Scientist: The target is methylated-DNA--[protein]-cysteine S-methyltransferase from Prevotellaceae: MKSAAQIFTQPYHSPCGEMVLGDYAGKLCLCDWANGKHRRRNDQRIQHFFNARYVCGSTPLLQATAKELDAWFAGALVQFNLPLAMAGTPFQQRVWNALLATPYGQTTSYTDVARAAGCSNGVRAVAQAIGANSICIIVPCHRVIGLDGTLTGFAAGVSTKRFLLRIEGVDV

The starting nanobody, numbered sequentially along its chain, is: QLQLVESGGGLVQAGGSMRLSCAASGTISNYVMGWHRQAPGKQRELVAKIPRLYIIFDDSVKGRFTISRDNTKNTVYLQMNSLKVEDTAVYYCAALDLEEEYRLYWGQGTQVTVSS

The predicted pose of the binder on its target:
């Protein structure tokens, strides 16, 4: 009888792995690795947060998202212009907004993100929030690396993280 | 294996101009070419890049710098005008190979020093 809210999902075939895009009410809520480590947990969080279910389908937003990702992978885009709907706690959203402030082609540390998110004493919790990012690339969790320059964990693997950084001119 | 060699750096007074060149050892028509710079104590940062069809600049240099490429000479240029002391850095040419696993090539860099 009542229709559930819908998140329209569409695959995206990136040069470094399969992804899924998701549209909630005209805003991008999902851009995640199809086989990523946290994919199931992220899907559960997103559907619960919006009280909505995934439904396969394309939308003007998802088409625009795919176009901007194509340009980004071609080295032709340095700033995304897409409306986002972030499915997370206020703390998670502060962390993800701190990631958005990290410039294209630069890296940051977990400690610096924690400071920017107002949580200097909670680096572990910040790292967990970074790992929960389900709008990958656009919310640039790949730009966070160890203070010594090491590529610490990434949901789609370290080789994928290196690939994303190379596109932005970061040689790690 | 692509090799890149920068030239044209040196000392210049603030407000002056300088032209950098990047000579590639092979065909660059399929690469995203760009210039990055690294000031002391700072991370390497994008200055400008030129994908196949259009140009992207960092906001800090828009209107002062121009990038161009000559694919027949396998060369990329950076024209820098209205130079500021803050533009002092080692400038690196970069090439991103979109067809070979996104391999990134760097030159050895050329120093640009802007004196007040």
């Amino acid at each position: 009888m009542k229709s559930a809210a819908q998140i329209f999902t569409q695959p995206y075939h990136s040069p470094c792995g399969e992804m899924v895009l998701g549209d909630y009410a005209g805003k991008l809520c999902l851009c995640d690795w199809a086989n990523g480590k946290h994919r199931r947990r992220n899907d559960q969080r997103i559907q619960h947060f919006f009280n909505a279910r995934y439904v396969c389908g394309s939308t003007p937003l998802l088409q625009a998202t795919a176009k901007e990702l194509d340009a980004w992978f071609a080295g032709a885009l340095v700033q995304f212009n897409l409306p986002l709907a972030m499915a997370g706690t206020p703390f998670q959203q502060r962390v993800w907004n701190a990631l958005l402030a990290t410039p294209y082609g630069q890296t940051t540390s977990y400690t610096d993100v924690a400071r920017a998110a107002g949580c200097s004493n909670g680096v572990r919790a910040v790292a967990q929030a970074i790992g929960a990012n389900s709008i990958c690339i656009i919310v640039p969790c790949h730009r966070v690396i160890g203070l010594d320059g090491t590529l610490t964990g990434f949901a789609a693997g370290v080789s994928t993280k290196r690939f994303l950084l190379r596109i932005e001119g970061v040689d790690v | 294996q692509l090799q890149l060699v920068e030239s044209g750096g040196g000392l210049v007074q603030a407000g002056g101009s300088m032209r950098l060149s990047c000579a590639a050892s092979g065909t660059i028509s399929n690469y995203v070419m760009g210039w990055h710079r690294q000031a002391p104590g700072k991370q390497r940062e994008l200055v400008a890049k030129i994908p196949r069809l259009y140009i992207i600049f960092d906001d800090s240099v828009k209107g002062r710098f121009t990038i161009s490429r000559d694919n027949t000479k396998n060369t990329v240029y950076l024209q820098m005008n209205s130079l500021k002391v803050e533009d002092t850095a080692v400038y690196y040419c970069a090439a991103l190979d979109l067809e070979e696993e996104y391999r990134l090539y760097w030159g050895q860099g050329t120093q640009v020093t802007v004196s007040s």

Colleague: Every structure and outcome here is a computed prediction, with no binding measurements involved.

Scientist: What does L98I do? Leu98, in the binder's CDR3, rests against the target's Ala74.

Colleague: It is predicted to be harmless, with no real gain. Isoleucine keeps that contact, though the binder's Leu104 loses touch with the target's Asp171. The starting nanobody remains the parent sequence.

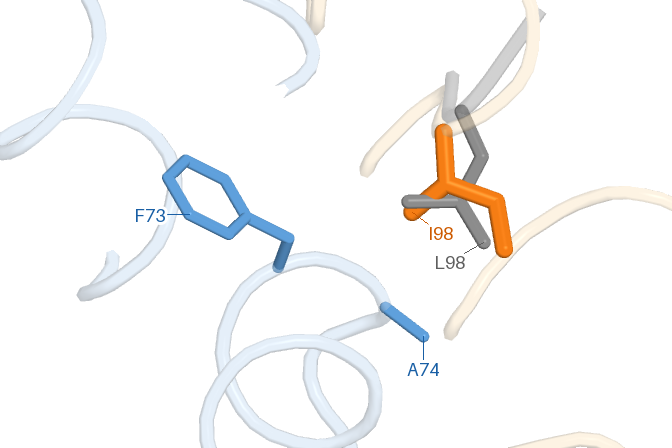
L98I beside the target's Phe73 and Ala74, with the old side chain gray, the new one orange and target residues blue. The close-ups each come from a single predicted structure, whose polar contacts are dashed; the text counts only contacts that most of the models share.

Scientist: And V32A, K49T, P51W and Y102L together? On the target, our Val32 grazes Ala74 and Gly75, our Lys49 hydrogen-bonds to Tyr104 and the Gly75 backbone, and our Pro51 touches Ala76. Our Tyr102 lies against its Pro15, Phe73, Phe163 and Ile167.

Colleague: This design is expected to be a much weaker binder. It has no reliable pose, and no single mutation can be blamed.

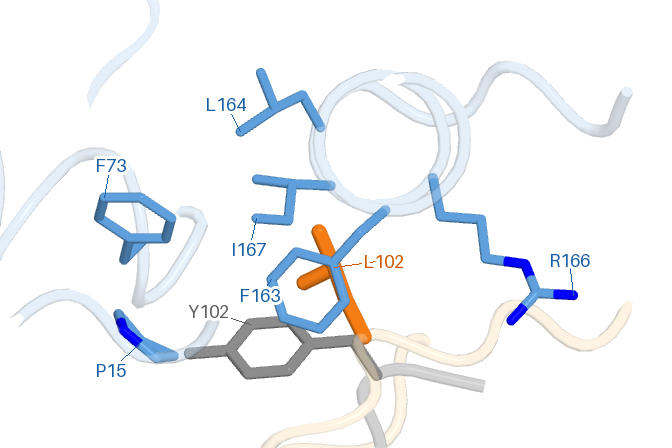
Y102L laid onto the parent's pose, near the target's Pro15, Phe73, Phe163 and Ile167.

Scientist: What about V32T in CDR1 with L96R, L98T and L104H in CDR3? Between them, the leucines touch the target's Ala74, Arg166, Ile167, Gly169 and Asp171.

Colleague: The set is predicted to destabilize the complex greatly, leaving the binder's placement uncertain. Making so many hydrophobic side chains polar may cost too much packing.

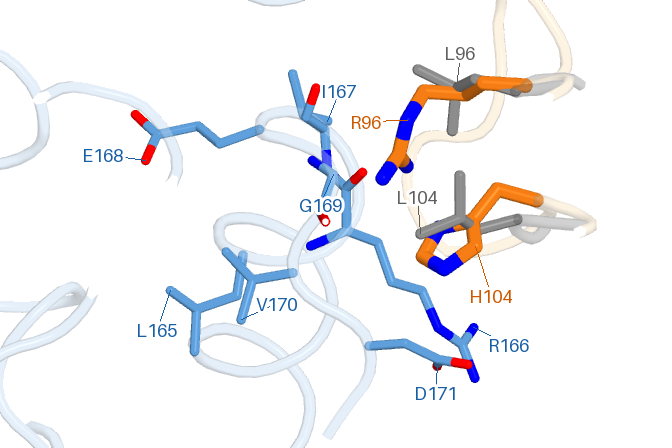
L104H and L96R laid onto the parent's pose, near the target's Arg166, Ile167, Gly169 and Asp171.

Scientist: How does P51Y fare alone, replacing the CDR2 proline that touches the target's Ala76?

Colleague: It is expected to hurt. No dependable pose emerges, so I can only suggest that tyrosine is too bulky there.

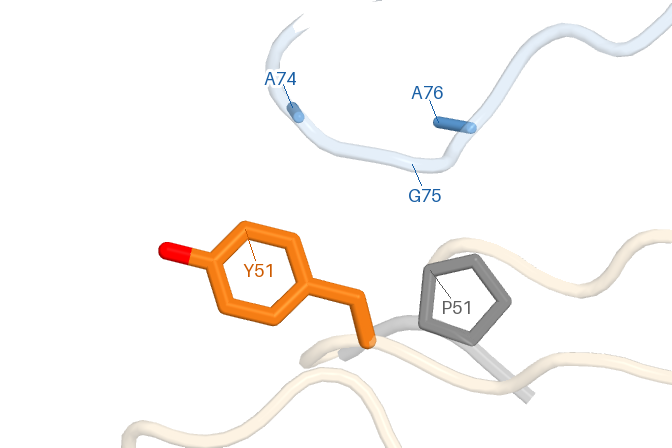
P51Y beside the target's Ala74, Gly75 and Ala76.

Scientist: Suppose we combine P51V, Y54W, L96W and E101M. Our Pro51 and Tyr54 meet the target's Ala76, our Leu96 meets its Ile167, and our Glu101 just brushes its Phe163 and Arg166.

Colleague: That is a far poorer predicted binder, with no trustworthy contacts to inspect. Two added tryptophans might crowd the interface, but neither is tested alone.

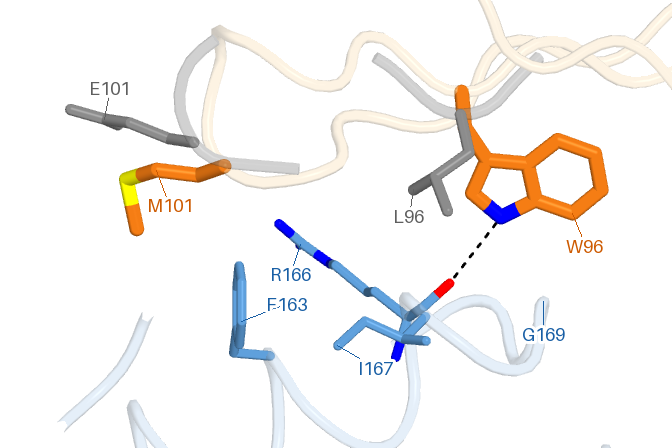
L96W and E101M near the target's Phe163, Arg166, Ile167 and Gly169.

Scientist: And P51V, I56L, E101R and Y102L? In CDR2, Pro51 and Ile56 share the target's Ala76, with Ile56 also reaching its Val78. The CDR3 pair sits by its Phe163.

Colleague: The combination is predicted to be harmful. Its binding arrangement is unclear, so contacts cannot explain why.

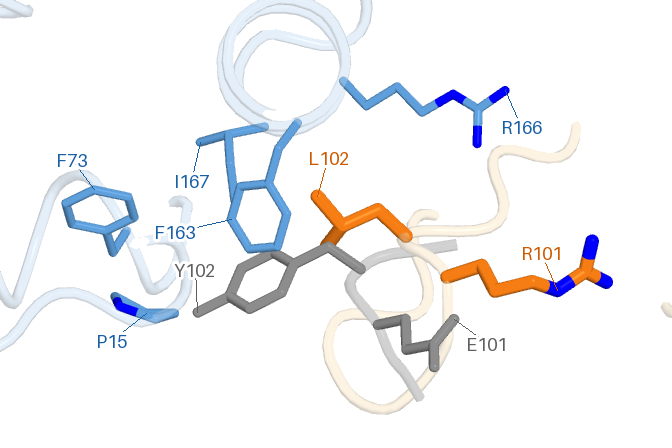
Y102L and E101R near the target's Pro15, Phe73, Phe163, Arg166 and Ile167.

Scientist: What happens with P51S, at the same proline against the target's Ala76?

Colleague: It is expected to be a much stronger binder and becomes the parent sequence. Serine makes no lasting target contact. However, our Tyr54 gains packing against the target's Gly75 and a hydrogen bond to its Ala74 backbone, and our framework Gln43 reaches its Gln106. Perhaps a small residue without proline's constraint lets CDR2 settle, where tyrosine's bulk would not.

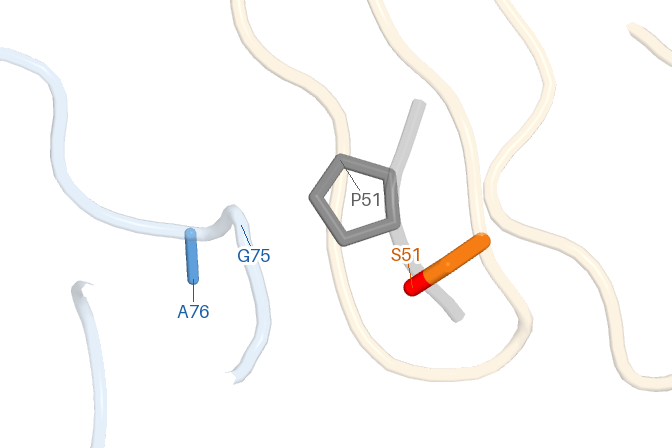
P51S beside the target's Gly75 and Ala76.

Scientist: What about Y102M? In this parent sequence, Tyr102 touches the target's Pro15 and Ile167.

Colleague: It gives a poorer predicted binder. Methionine meets the target's Phe163 and Ile167 but misses its Pro15. A flexible chain may fill this hydrophobic patch less well than a broad ring.

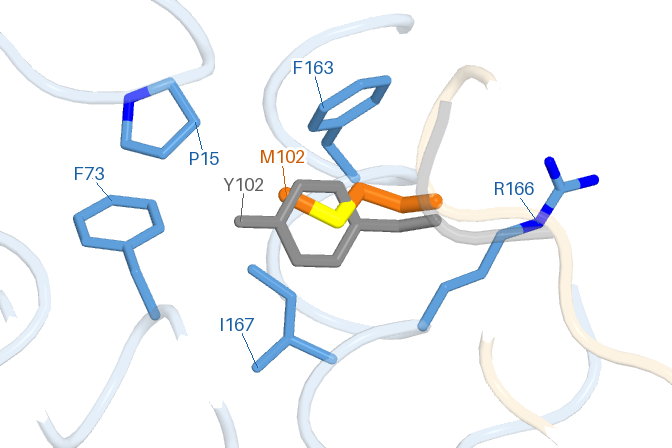
Y102M near the target's Pro15, Phe163 and Ile167.

Scientist: Consider Y54V, I56V, L96Q and Y102F. The CDR2 pair covers the target's Ala74 to Ala76 and Val78, while both CDR3 residues touch its Ile167.

Colleague: Together they are expected to hurt badly, and no convincing pose remains. Packing may suffer in both loops at once. We cannot tell whether phenylalanine alone would serve.

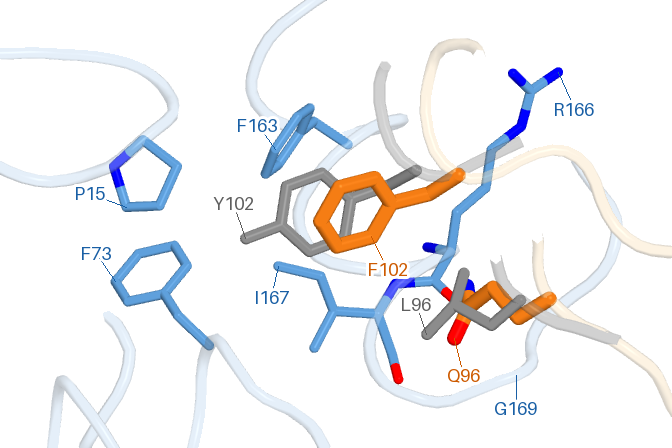
Y102F and L96Q near the target's Pro15, Phe163, Ile167 and Gly169.

Scientist: And K49I? Lys49, in CDR2, hydrogen-bonds to the target's Tyr104 and Gly75 backbone.

Colleague: It is predicted to destabilize the complex severely. The pose is uncertain, but isoleucine's side chain cannot donate hydrogen bonds, which is a likely cause.

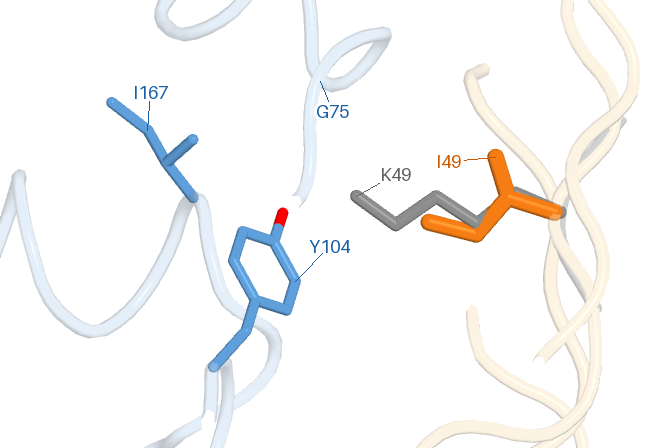
K49I laid onto the parent's pose, near the target's Gly75, Tyr104 and Ile167.

Scientist: How about Y54G, F57Y, E99G and E100Q? Our Tyr54 bonds to the backbone of the target's Ala74 and Gly75 and lies against its Gly75 and Ala76. Our Phe57, Glu99 and Glu100 have no persistent target contacts.

Colleague: The set is predicted to be helpful, and all four mutations pass into the parent sequence. None of the new residues holds onto the target. Instead, our Leu53 gains its Ala76, our Ile56 its Leu77 and our Tyr102 its Cys16, while our Lys49 loses the bond to its Gly75. The loops may be repositioning, though no one mutation can take the credit.

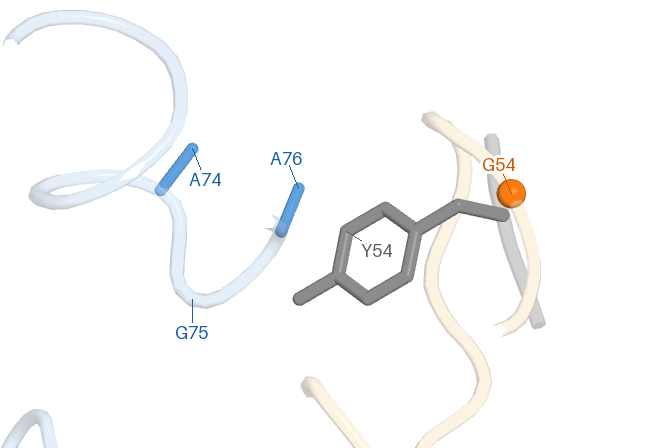
Y54G beside the target's Ala74, Gly75 and Ala76.

Scientist: What does V32S do? That CDR1 valine only skims the target's Ala74 and Gly75.

Colleague: It is predicted to be very harmful. Serine gains a hydrogen bond to the target's Gly75 backbone, and our Leu53, Leu104 and Trp106 add packing. Yet our Glu101 loses the target's Phe163 and Arg166, and our Tyr102 loses its Cys16. Valine may support a CDR3 arrangement worth more than the new contacts.

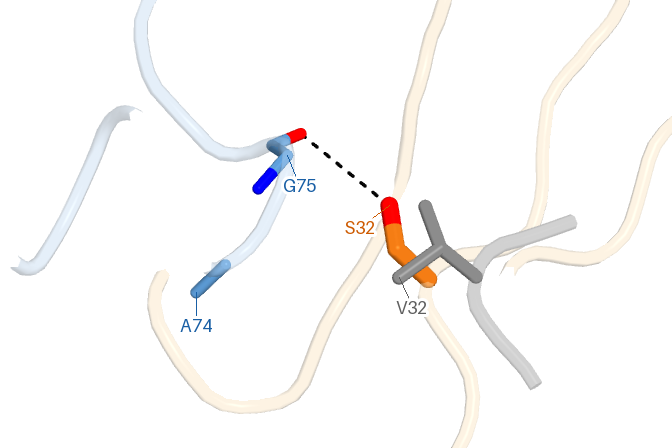
V32S beside the target's Ala74 and Gly75.

Scientist: And E101Y? Our Glu101 leans on the target's Phe163, and its backbone hydrogen-bonds to the target's Arg166.

Colleague: This design is expected to be a weaker binder. Tyrosine keeps the packing, but the backbone bond disappears, possibly because the ring shifts the loop.

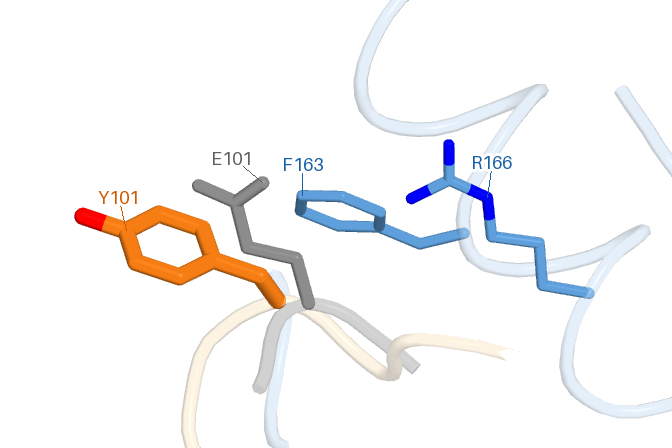
E101Y beside the target's Phe163 and Arg166.

Scientist: Take K49Y, I56V, E101I and Y102N. Our Lys49 now bonds to the target's Tyr104 and Ile167 backbone, and our Ile56 spans its Ala76 to Val78. Our Glu101 and Tyr102 share its Phe163, with the tyrosine also on its Cys16 and Ile167.

Colleague: That makes a much poorer predicted binder, without a credible pose. Disturbing polar and hydrophobic contacts together could account for it.

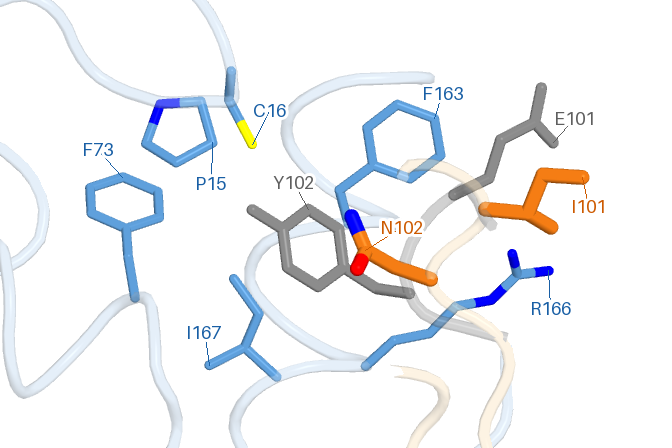
Y102N and E101I laid onto the parent's pose, near the target's Cys16, Phe163, Arg166 and Ile167.

Scientist: What about K49L alone, replacing the lysine bonded to the target's Tyr104 and Ile167?

Colleague: It is expected to hurt greatly, and the binder cannot be placed reliably. As with isoleucine, a hydrocarbon side chain seems unable to stand in for lysine's amino group.

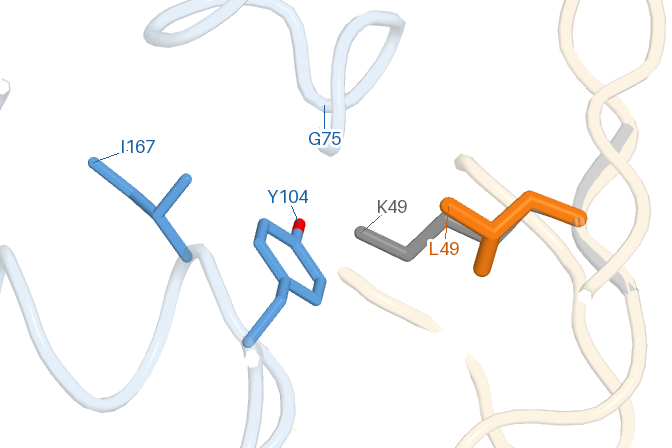
K49L laid onto the parent's pose, near the target's Gly75, Tyr104 and Ile167.

Scientist: And K49M, L96D, E101K and Y102K? Our Lys49, Leu96 and Tyr102 all contact the target's Ile167, and our Glu101 meets its Phe163 and Arg166.

Colleague: They are predicted to destabilize the complex strongly, with no settled pose. Putting charges against a hydrophobic patch while removing Lys49's hydrogen bonds is a plausible explanation.

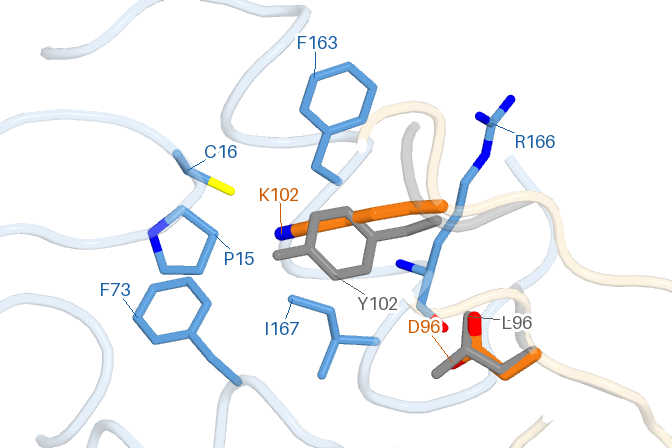
Y102K and L96D laid onto the parent's pose, near the target's Cys16, Phe163, Arg166 and Ile167.

Scientist: Which design comes out best overall?

Colleague: The one carrying P51S, Y54G, F57Y, E99G and E100Q. It is a far better predicted binder than the start, with a confidently modelled interface: QLQLVESGGGLVQAGGSMRLSCAASGTISNYVMGWHRQAPGKQRELVAKISRLGIIYDDSVKGRFTISRDNTKNTVYLQMNSLKVEDTAVYYCAALDLGQEYRLYWGQGTQVTVSS

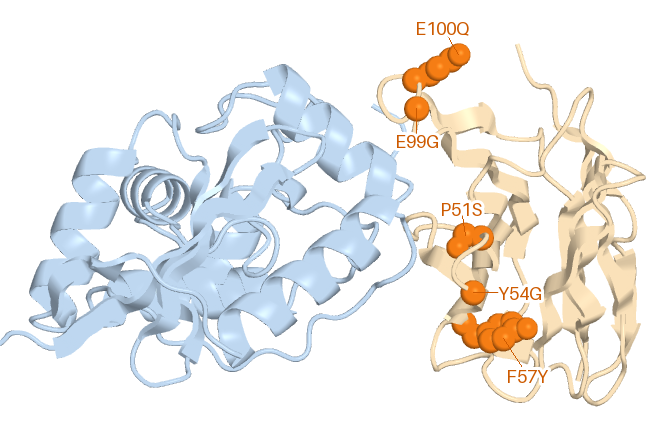
The whole final complex, with the target pale blue, the binder pale orange and side chains that differ from the start as orange spheres.

Scientist: So what does this target want from a binder?

Colleague: The predictions favor lysine at binder position 49, hydrogen-bonding to the target's Tyr104 and Ile167 backbone, and tyrosine at 102, against the target's Cys16 and its helical Phe163 and Ile167. They prefer glutamate to tyrosine at 101, valine to serine at 32, and serine to proline or tyrosine at 51. Positions 32 and 51 probably matter through loop shape.

The binder's hydrophobic Leu53 and Ile56 cover the target's loop from Ala76 to Val78, and Leu96 and Leu98 meet the target's Ile167 and Ala74, with isoleucine tolerated at 98. The binder's Gln43, Leu46, Leu104 and Trp106 complete the interface. Within these groups, only position 98 is tested alone.

The predictions argue against aliphatic replacements at 49, a bulky ring at 51 and, on evidence from combined mutations only, polar or charged replacements for the hydrophobic residues of CDR3.